Substitutions in a minibinder against a bacterial lipocalin-like domain-containing protein

The target is a bacterial lipocalin-like domain-containing protein.

Target sequence: MRESSLSLHPDLIGAWRLERFWYAWPDGRELEPLGECKGQLHYMANGYMSVQLVSCERQPLGMAPTDDQLVAAFREGFAYCGRWQWDSEREEVCHHLSLATIADWDEVTLVRRVTLEGDRLLLGTDAPNLQLPEGGFLTWLEWHRLATV

Starting binder: MNRIEELVDKIVNSEDKEERLKYIKELAEYVKENPEGNEVKFTKALSELSEEDINLLLDYVSKDKDLFKVMRHYFIYYFIAV

This is the structural model for those sequences.
């Protein structure tokens, strides 16, 4: 298949630290679905990517967690990996998931609008994620480039 | 016979939207006031509610910062994007 606009964006290649993950509503509300959180995003030159996000409020489970603790812990983080492509015409990155911690998202394609300014990367949705009675929300993630170790 | 089960039963069996919204608000407030030991019960409650009622619950919760803080993790599963 020939894709004249799809490529790998060389300036996205690298590792990125999460600065903020939030939802924004049309009325100006901003809510953080993981609260204070941290994460790492990797865009690799060979076309693969991975990402992990976790709440800073996670608690160690120990050797014998309860069912309640297991259920809560499953929802305090999210990870996936797959392939990525840059669409220069739309200024969007596509994440083609092969594996996710939530199996429903295996083989899903996620599209993110990209704003890149030096070492700062903003990824966002271009349409509301859910249809809610008062309108849906947009998802935003702000990342900062990690230095070479 | 727990309180979460009682409220879910009232929601599921009410055809009137205003009545359902009343019980949805009571459910959210109960979970806010009783955060410990209800993860499995509330997860089951979400599986029994219609998508319309889940969206009403999320809408109510998203308008109250204290409710959102307590309940946000229940809704991460309903979001498409990270």

Nothing here is measured in a laboratory: every structure is computed, and every outcome is judged from the predicted interface.

Round 1. Binder Gly37 only grazes target Asp68, while the binder's terminal Val82 makes a backbone hydrogen bond to target Arg112. What happens when these loop residues receive G37K and V82L?

Prediction: The variant underperforms in silico, and the starting design remains the incumbent. No reliable bound arrangement emerges, so there are no new contacts to read. Either larger side chain might be responsible.

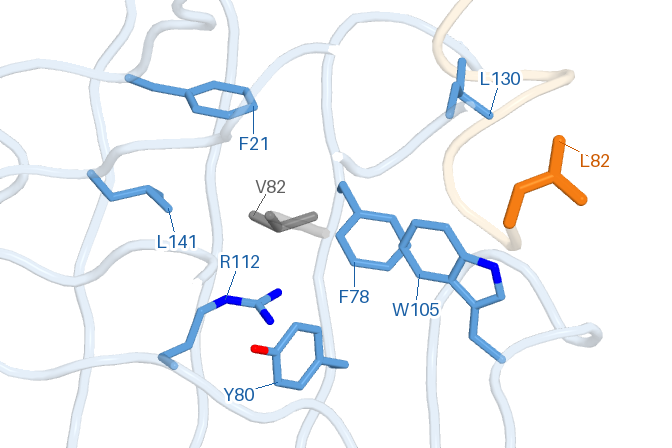
V82L is overlaid on the earlier pose, with the old side chain gray, the new one orange, and target residues, including Phe78, Arg112 and Leu141, blue. Throughout, dashed lines are the polar contacts of just the one model drawn; the text follows the consensus of the predictions, so the two can differ.

Round 2. Lys69, in binder helix 5, has no lasting contact with the target. How does K69Y fare?

Prediction: Modelled affinity is about the same, and the incumbent stays. Tyrosine finds no steady partner either, which probably explains why trading a charge for a ring matters little.

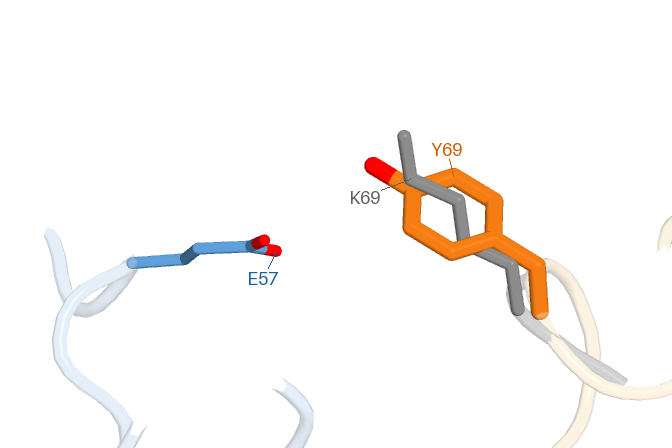
K69Y is shown with target Glu57.

Round 3. Thr43 in binder helix 3 rests against target Arg75 and hydrogen-bonds to it. Arg72 in binder helix 5 touches target Pro33 and Leu34 and forms a salt bridge with Glu57. What follows from T43W with R72L?

Prediction: Predicted affinity decreases, and the pair is dropped. The binder can no longer be placed with confidence. Tryptophan may crowd target Arg75, and leucine cannot form the salt bridge, but their effects are not separated.

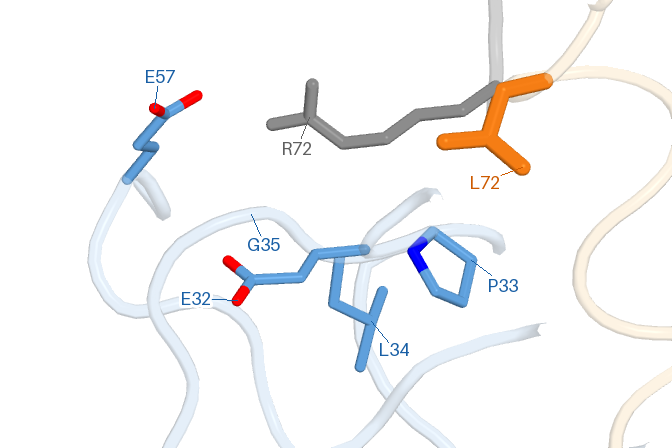
R72L is shown with target Pro33, Leu34 and Glu57.

Round 4. His73, in binder helix 5, lies against target Arg75. What does H73P do?

Prediction: The variant runs level with the incumbent in silico and is not kept. Proline still touches Arg75, suggesting that this contact does not require histidine. Elsewhere, binder Glu39 comes near the like charge of target Asp68.

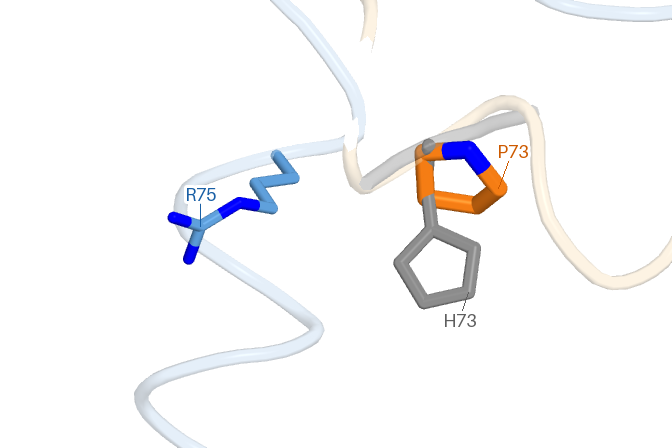
H73P is shown with target Arg75.

Round 5. Ala81, in the binder's tail loop, only brushes target Phe21, Trp105 and Arg112. What is the effect of A81T?

Prediction: Computed affinity hardly moves, so alanine stays. Threonine merely skims target Trp105, and its added hydroxyl and methyl groups appear to find little to do.

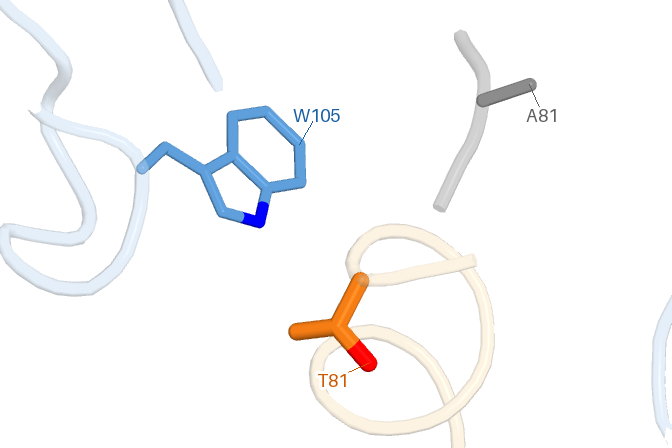
A81T is shown with target Trp105, the old binder overlaid on the new pose.

Round 6. Glu39 in binder helix 3 touches target Asp68, Val71 and Ala72, with a backbone hydrogen bond to Asp68. Asn55 in binder helix 4 meets target Leu132. How does E39R with N55Q compare?

Prediction: The pair matches the incumbent in silico and is set aside. Binder Arg39 forms a salt bridge with target Asp68 and touches Val71, while binder Gln55 meets target Leu130. Binder Tyr77 gains contact with target Asp104, but binder Val40 loses its contact with target Asp67 and its backbone bond to Asp68. The gains and losses may cancel.

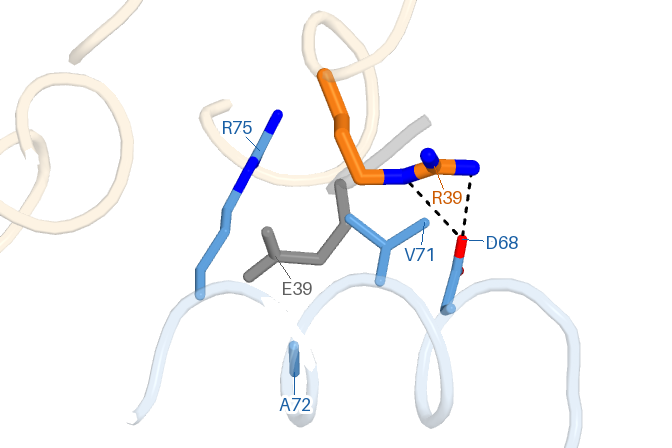
E39R is shown with target Asp68, Val71, Ala72 and Arg75.

Round 7. Binder Thr43 touches and hydrogen-bonds to target Arg75, while Ile80 in the binder's tail scarcely reaches target Trp105, Leu110 and Arg112. What comes of T43S with I80G?

Prediction: This variant outperforms in silico and becomes the incumbent. Serine keeps the hydrogen bond, and glycine grazes target Phe21 and Tyr23. Binder Phe75 replaces Phe79 against target Tyr23, and binder Val82 reaches target Leu141, while binder Asn55 and Ile76 leave target Leu132 and Arg75, respectively. Smaller side chains may let the tail resettle, though neither substitution can be credited alone.

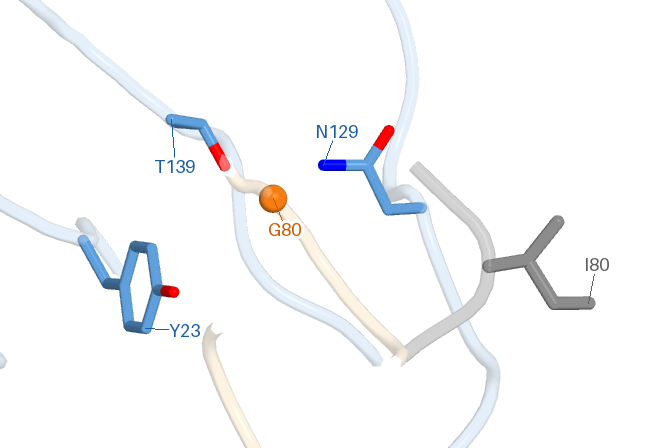
I80G is shown with target Tyr23, Asn129 and Thr139, the old binder overlaid on the new pose.

Round 8. Tyr77, in the binder's tail, lies against target Ile102 and Asp104, hydrogen-bonding to Asp104 and making a backbone bond to Trp105. Where does Y77S leave the design?

Prediction: Expected affinity decreases, so tyrosine stays. Serine makes only glancing contact with target Arg75, Ile102 and Trp105. Binder Ile76 also loses target Pro33, and binder Ala81 loses target Phe78. Serine is probably too small to brace this part of the tail.

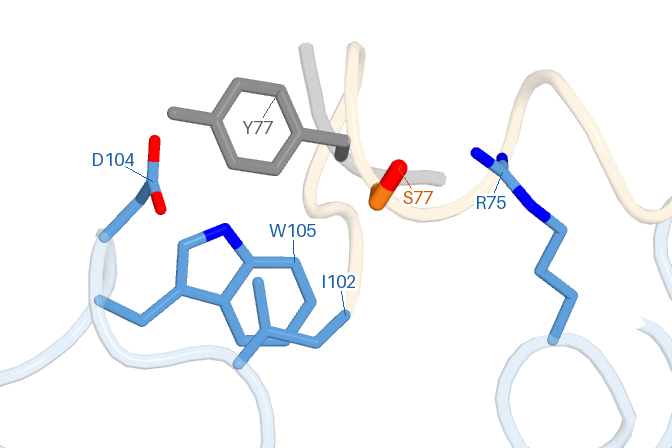
Y77S is shown with target Arg75, Ile102, Asp104 and Trp105.

Round 9. Binder Gly37 skims target Asp68. Ser62, in binder helix 4, sits against target Trp25 and hydrogen-bonds to Arg29 through both backbone and side chain. What do G37R and S62Q do together?

Prediction: The variant underperforms by a wide margin in silico and is discarded. It has no dependable pose. Glutamine may be too long for serine's niche, or position 37 may resist a long, positive side chain, which would also fit round 1.

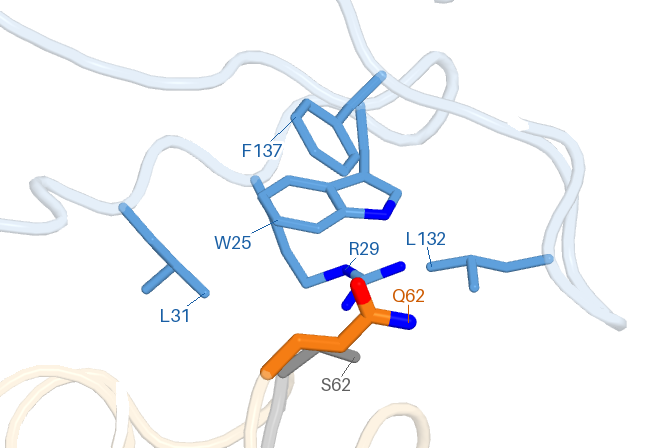
S62Q is overlaid on the earlier pose, with target Trp25, Arg29 and Leu31.

Round 10. Phe75, in binder helix 5, touches target Tyr23 and Phe137, and binder Tyr77 engages target Ile102, Asp104 and Trp105. How does F75Y with Y77E fare?

Prediction: Modelled affinity holds steady, and the incumbent stands. Binder Tyr75 keeps both aromatic partners, while binder Glu77 forms a salt bridge with target Arg75. Binder Ala81 trades target Phe78 for Tyr23 and Phe137, and binder Val82 leaves target Leu141. The salt bridge may compensate for the missing ring in a way serine could not.

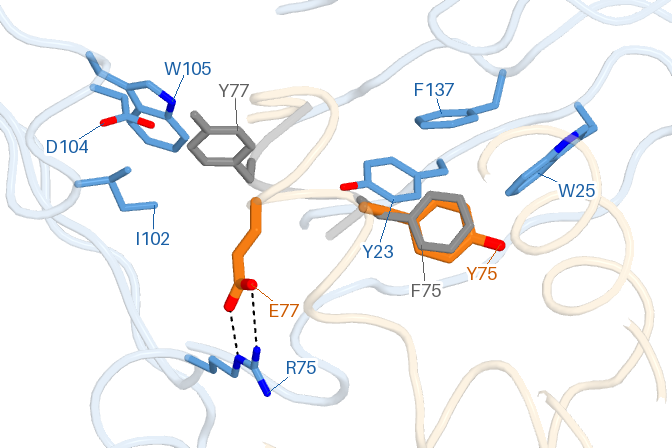
Y77E and F75Y are shown with target Tyr23, Arg75, Ile102 and Phe137.

Round 11. In the incumbent, binder Arg72 rests on target Pro33, without its original salt bridge. What is the effect of R72G?

Prediction: Predicted affinity increases, and R72G is carried forward. Glycine hardly touches Pro33, but neighbouring binder His73 now makes a backbone-to-backbone hydrogen bond with it. Binder Tyr77 gives up its bond to target Asp104, gaining contact with target Phe74 and a bond to its backbone. Removing the long side chain plausibly lets helix 5 approach the target loop.

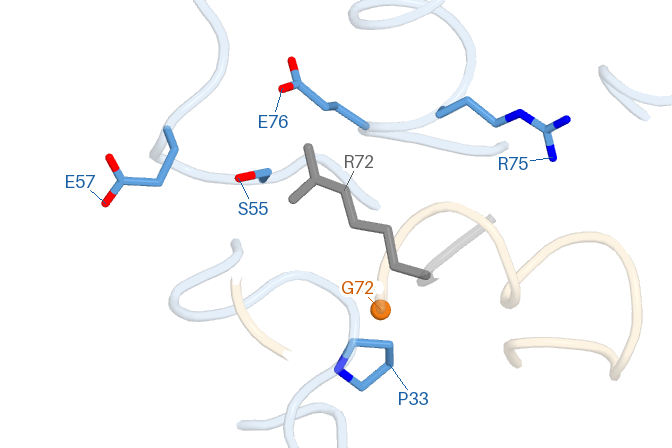
R72G is shown with target Pro33, Glu57 and Arg75.

Round 12. Binder Tyr77 now touches target Phe74, Arg75 and Ile102 and bonds to the backbones of Phe74 and Gly77. Binder Val82 meets target Phe78 and Leu141, with a backbone bond to Arg112. What results from Y77V with V82M?

Prediction: The two designs are about even in silico, so neither substitution is adopted. Valine retains target Ile102, while methionine only brushes target Leu110, Arg112 and Thr139. The contacts do not explain why these losses cost so little.

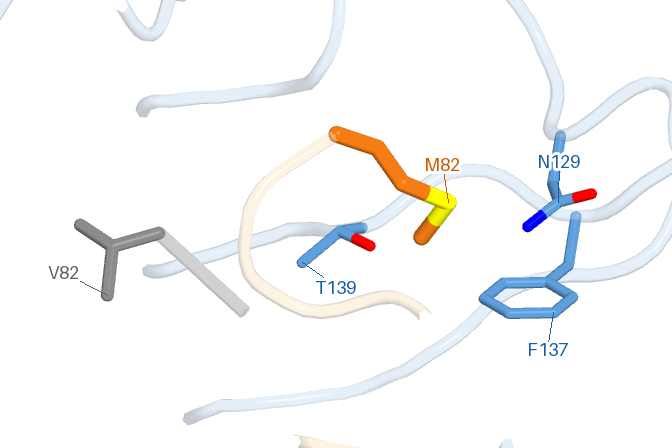
V82M is shown with target Asn129, Phe137 and Thr139, the old binder overlaid on the new pose.

Round 13. Ile76, in binder helix 5, nestles among target Phe21, Pro33, Leu34 and Phe78. How does I76F compare?

Prediction: It underperforms in silico, and isoleucine is retained. Phenylalanine keeps the other partners but loses target Pro33. Both side chains are hydrophobic, so shape is the likely cause: a broad, flat ring may fit less well than a compact, branched chain.

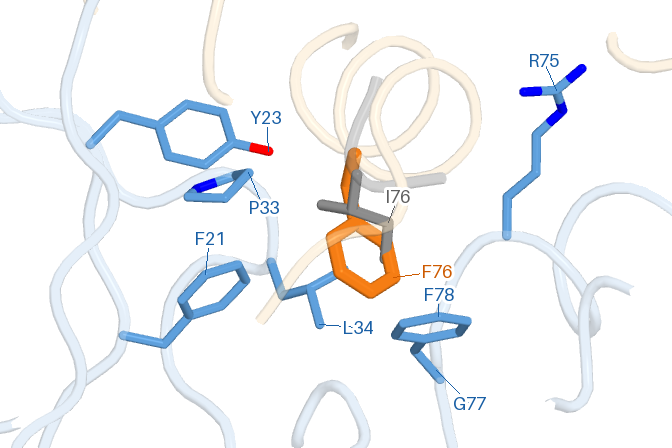
I76F is shown with target Phe21, Pro33, Leu34 and Phe78.

Round 14. Phe68, in binder helix 5, covers target Tyr23, Leu31, Glu32 and Pro33. What does F68E do?

Prediction: Computed affinity is little changed, and the incumbent stays. Glutamate still touches target Leu31 and Glu32 and bonds to the latter's backbone, despite their like charges. Binder Leu58, Asp59 and Val61 gain contacts with target Trp25, Arg29 and Leu31, respectively, so helix 4 may make up for the lost ring.

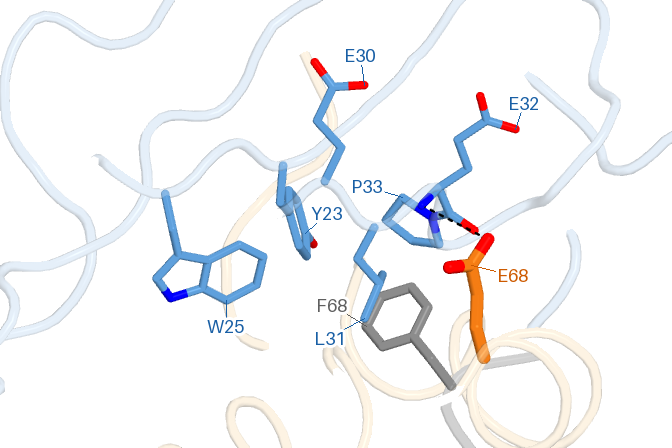
F68E is shown with target Tyr23, Leu31, Glu32 and Pro33.

Round 15. Leu58, in binder helix 4, touches target Phe137. Binder His73 lies against target Arg75 and shares a backbone bond with Pro33. What follows from L58F with H73R?

Prediction: The pair outperforms the incumbent in silico and replaces it. Phenylalanine spans target Trp25, Leu132 and Phe137, while arginine keeps target Arg75 and forms salt bridges with Glu57 and Glu76. Binder Ile76, Tyr77 and Phe79 shed some contact. Broader hydrophobic coverage, complementary charge or both could account for the gain.

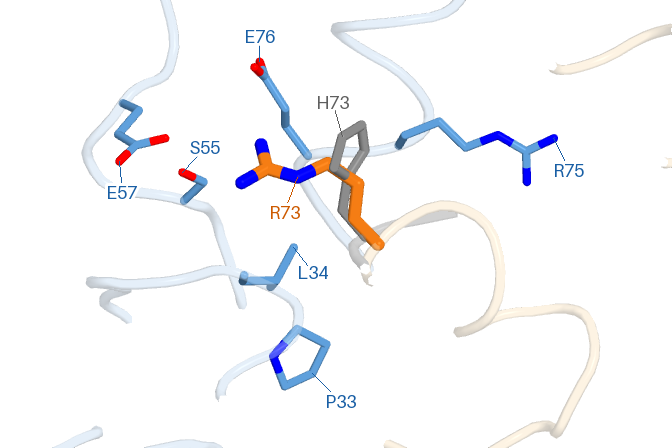
H73R is shown with target Glu57, Arg75 and Glu76.

Round 16. Binder Arg73 pairs with target Glu57 and Glu76 and touches Arg75, while binder Gly80 just reaches target Trp105. How does R73P with G80I fare?

Prediction: Expected affinity stays about level, and the incumbent is kept. Proline holds target Arg75 without the salt bridges, and isoleucine settles against target Trp105. Binder Asn55 and Asp59 gain contacts along target Gln131 to Pro133, while binder Phe79 and Ala81 lose target Leu130 and Tyr23, respectively. Either the new contacts offset the losses, or the salt bridges contribute little.

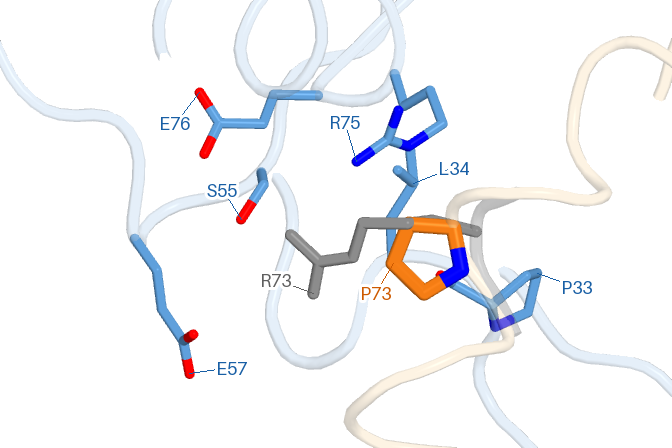
R73P is shown with target Glu57, Arg75 and Glu76.

The best design overall comes from round 15. It carries T43S, L58F, R72G, H73R and I80G, far outperforms the start in silico, and has a confidently predicted interface.

Final binder: MNRIEELVDKIVNSEDKEERLKYIKELAEYVKENPEGNEVKFSKALSELSEEDINLLFDYVSKDKDLFKVMGRYFIYYFGAV

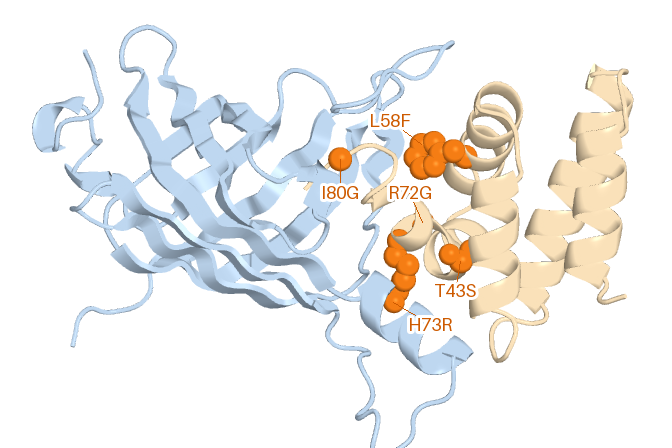
The final complex is shown with the target pale blue, the binder pale orange, and side chains that differ from the start as orange spheres.

The predictions favor a binder that covers this target's aromatic and aliphatic surface with well-fitted hydrophobic side chains. Binder Phe58 lies on target Trp25, Leu132 and Phe137, and binder Ile76 on target Pro33 and Leu34. Binder Tyr77, Phe79, Ala81 and Val82 extend that coverage along the tail. Binder Phe68 also makes broad contact, although glutamate is tolerated there.

They also favor small binder residues at 72, 43 and 80. Glycine at 72 has the clearest support; Ser43 and Gly80 arrive together, and isoleucine returns to 80 without net cost when paired with R73P. Polar contacts join binder Glu39 and Val40 to target Asp68, binder Ser43 to target Arg75, and binder Ser62 to target Arg29. Binder Arg73 complements target Glu57 and Glu76 but appears replaceable.

The predictions disfavor phenylalanine at binder position 76 and serine at 77, although valine and glutamate at 77 are tolerated in paired substitutions. Larger residues at binder positions 37, 43 and 62 also warrant caution, with the caveat that each underperforms in silico alongside another substitution and is never tested alone.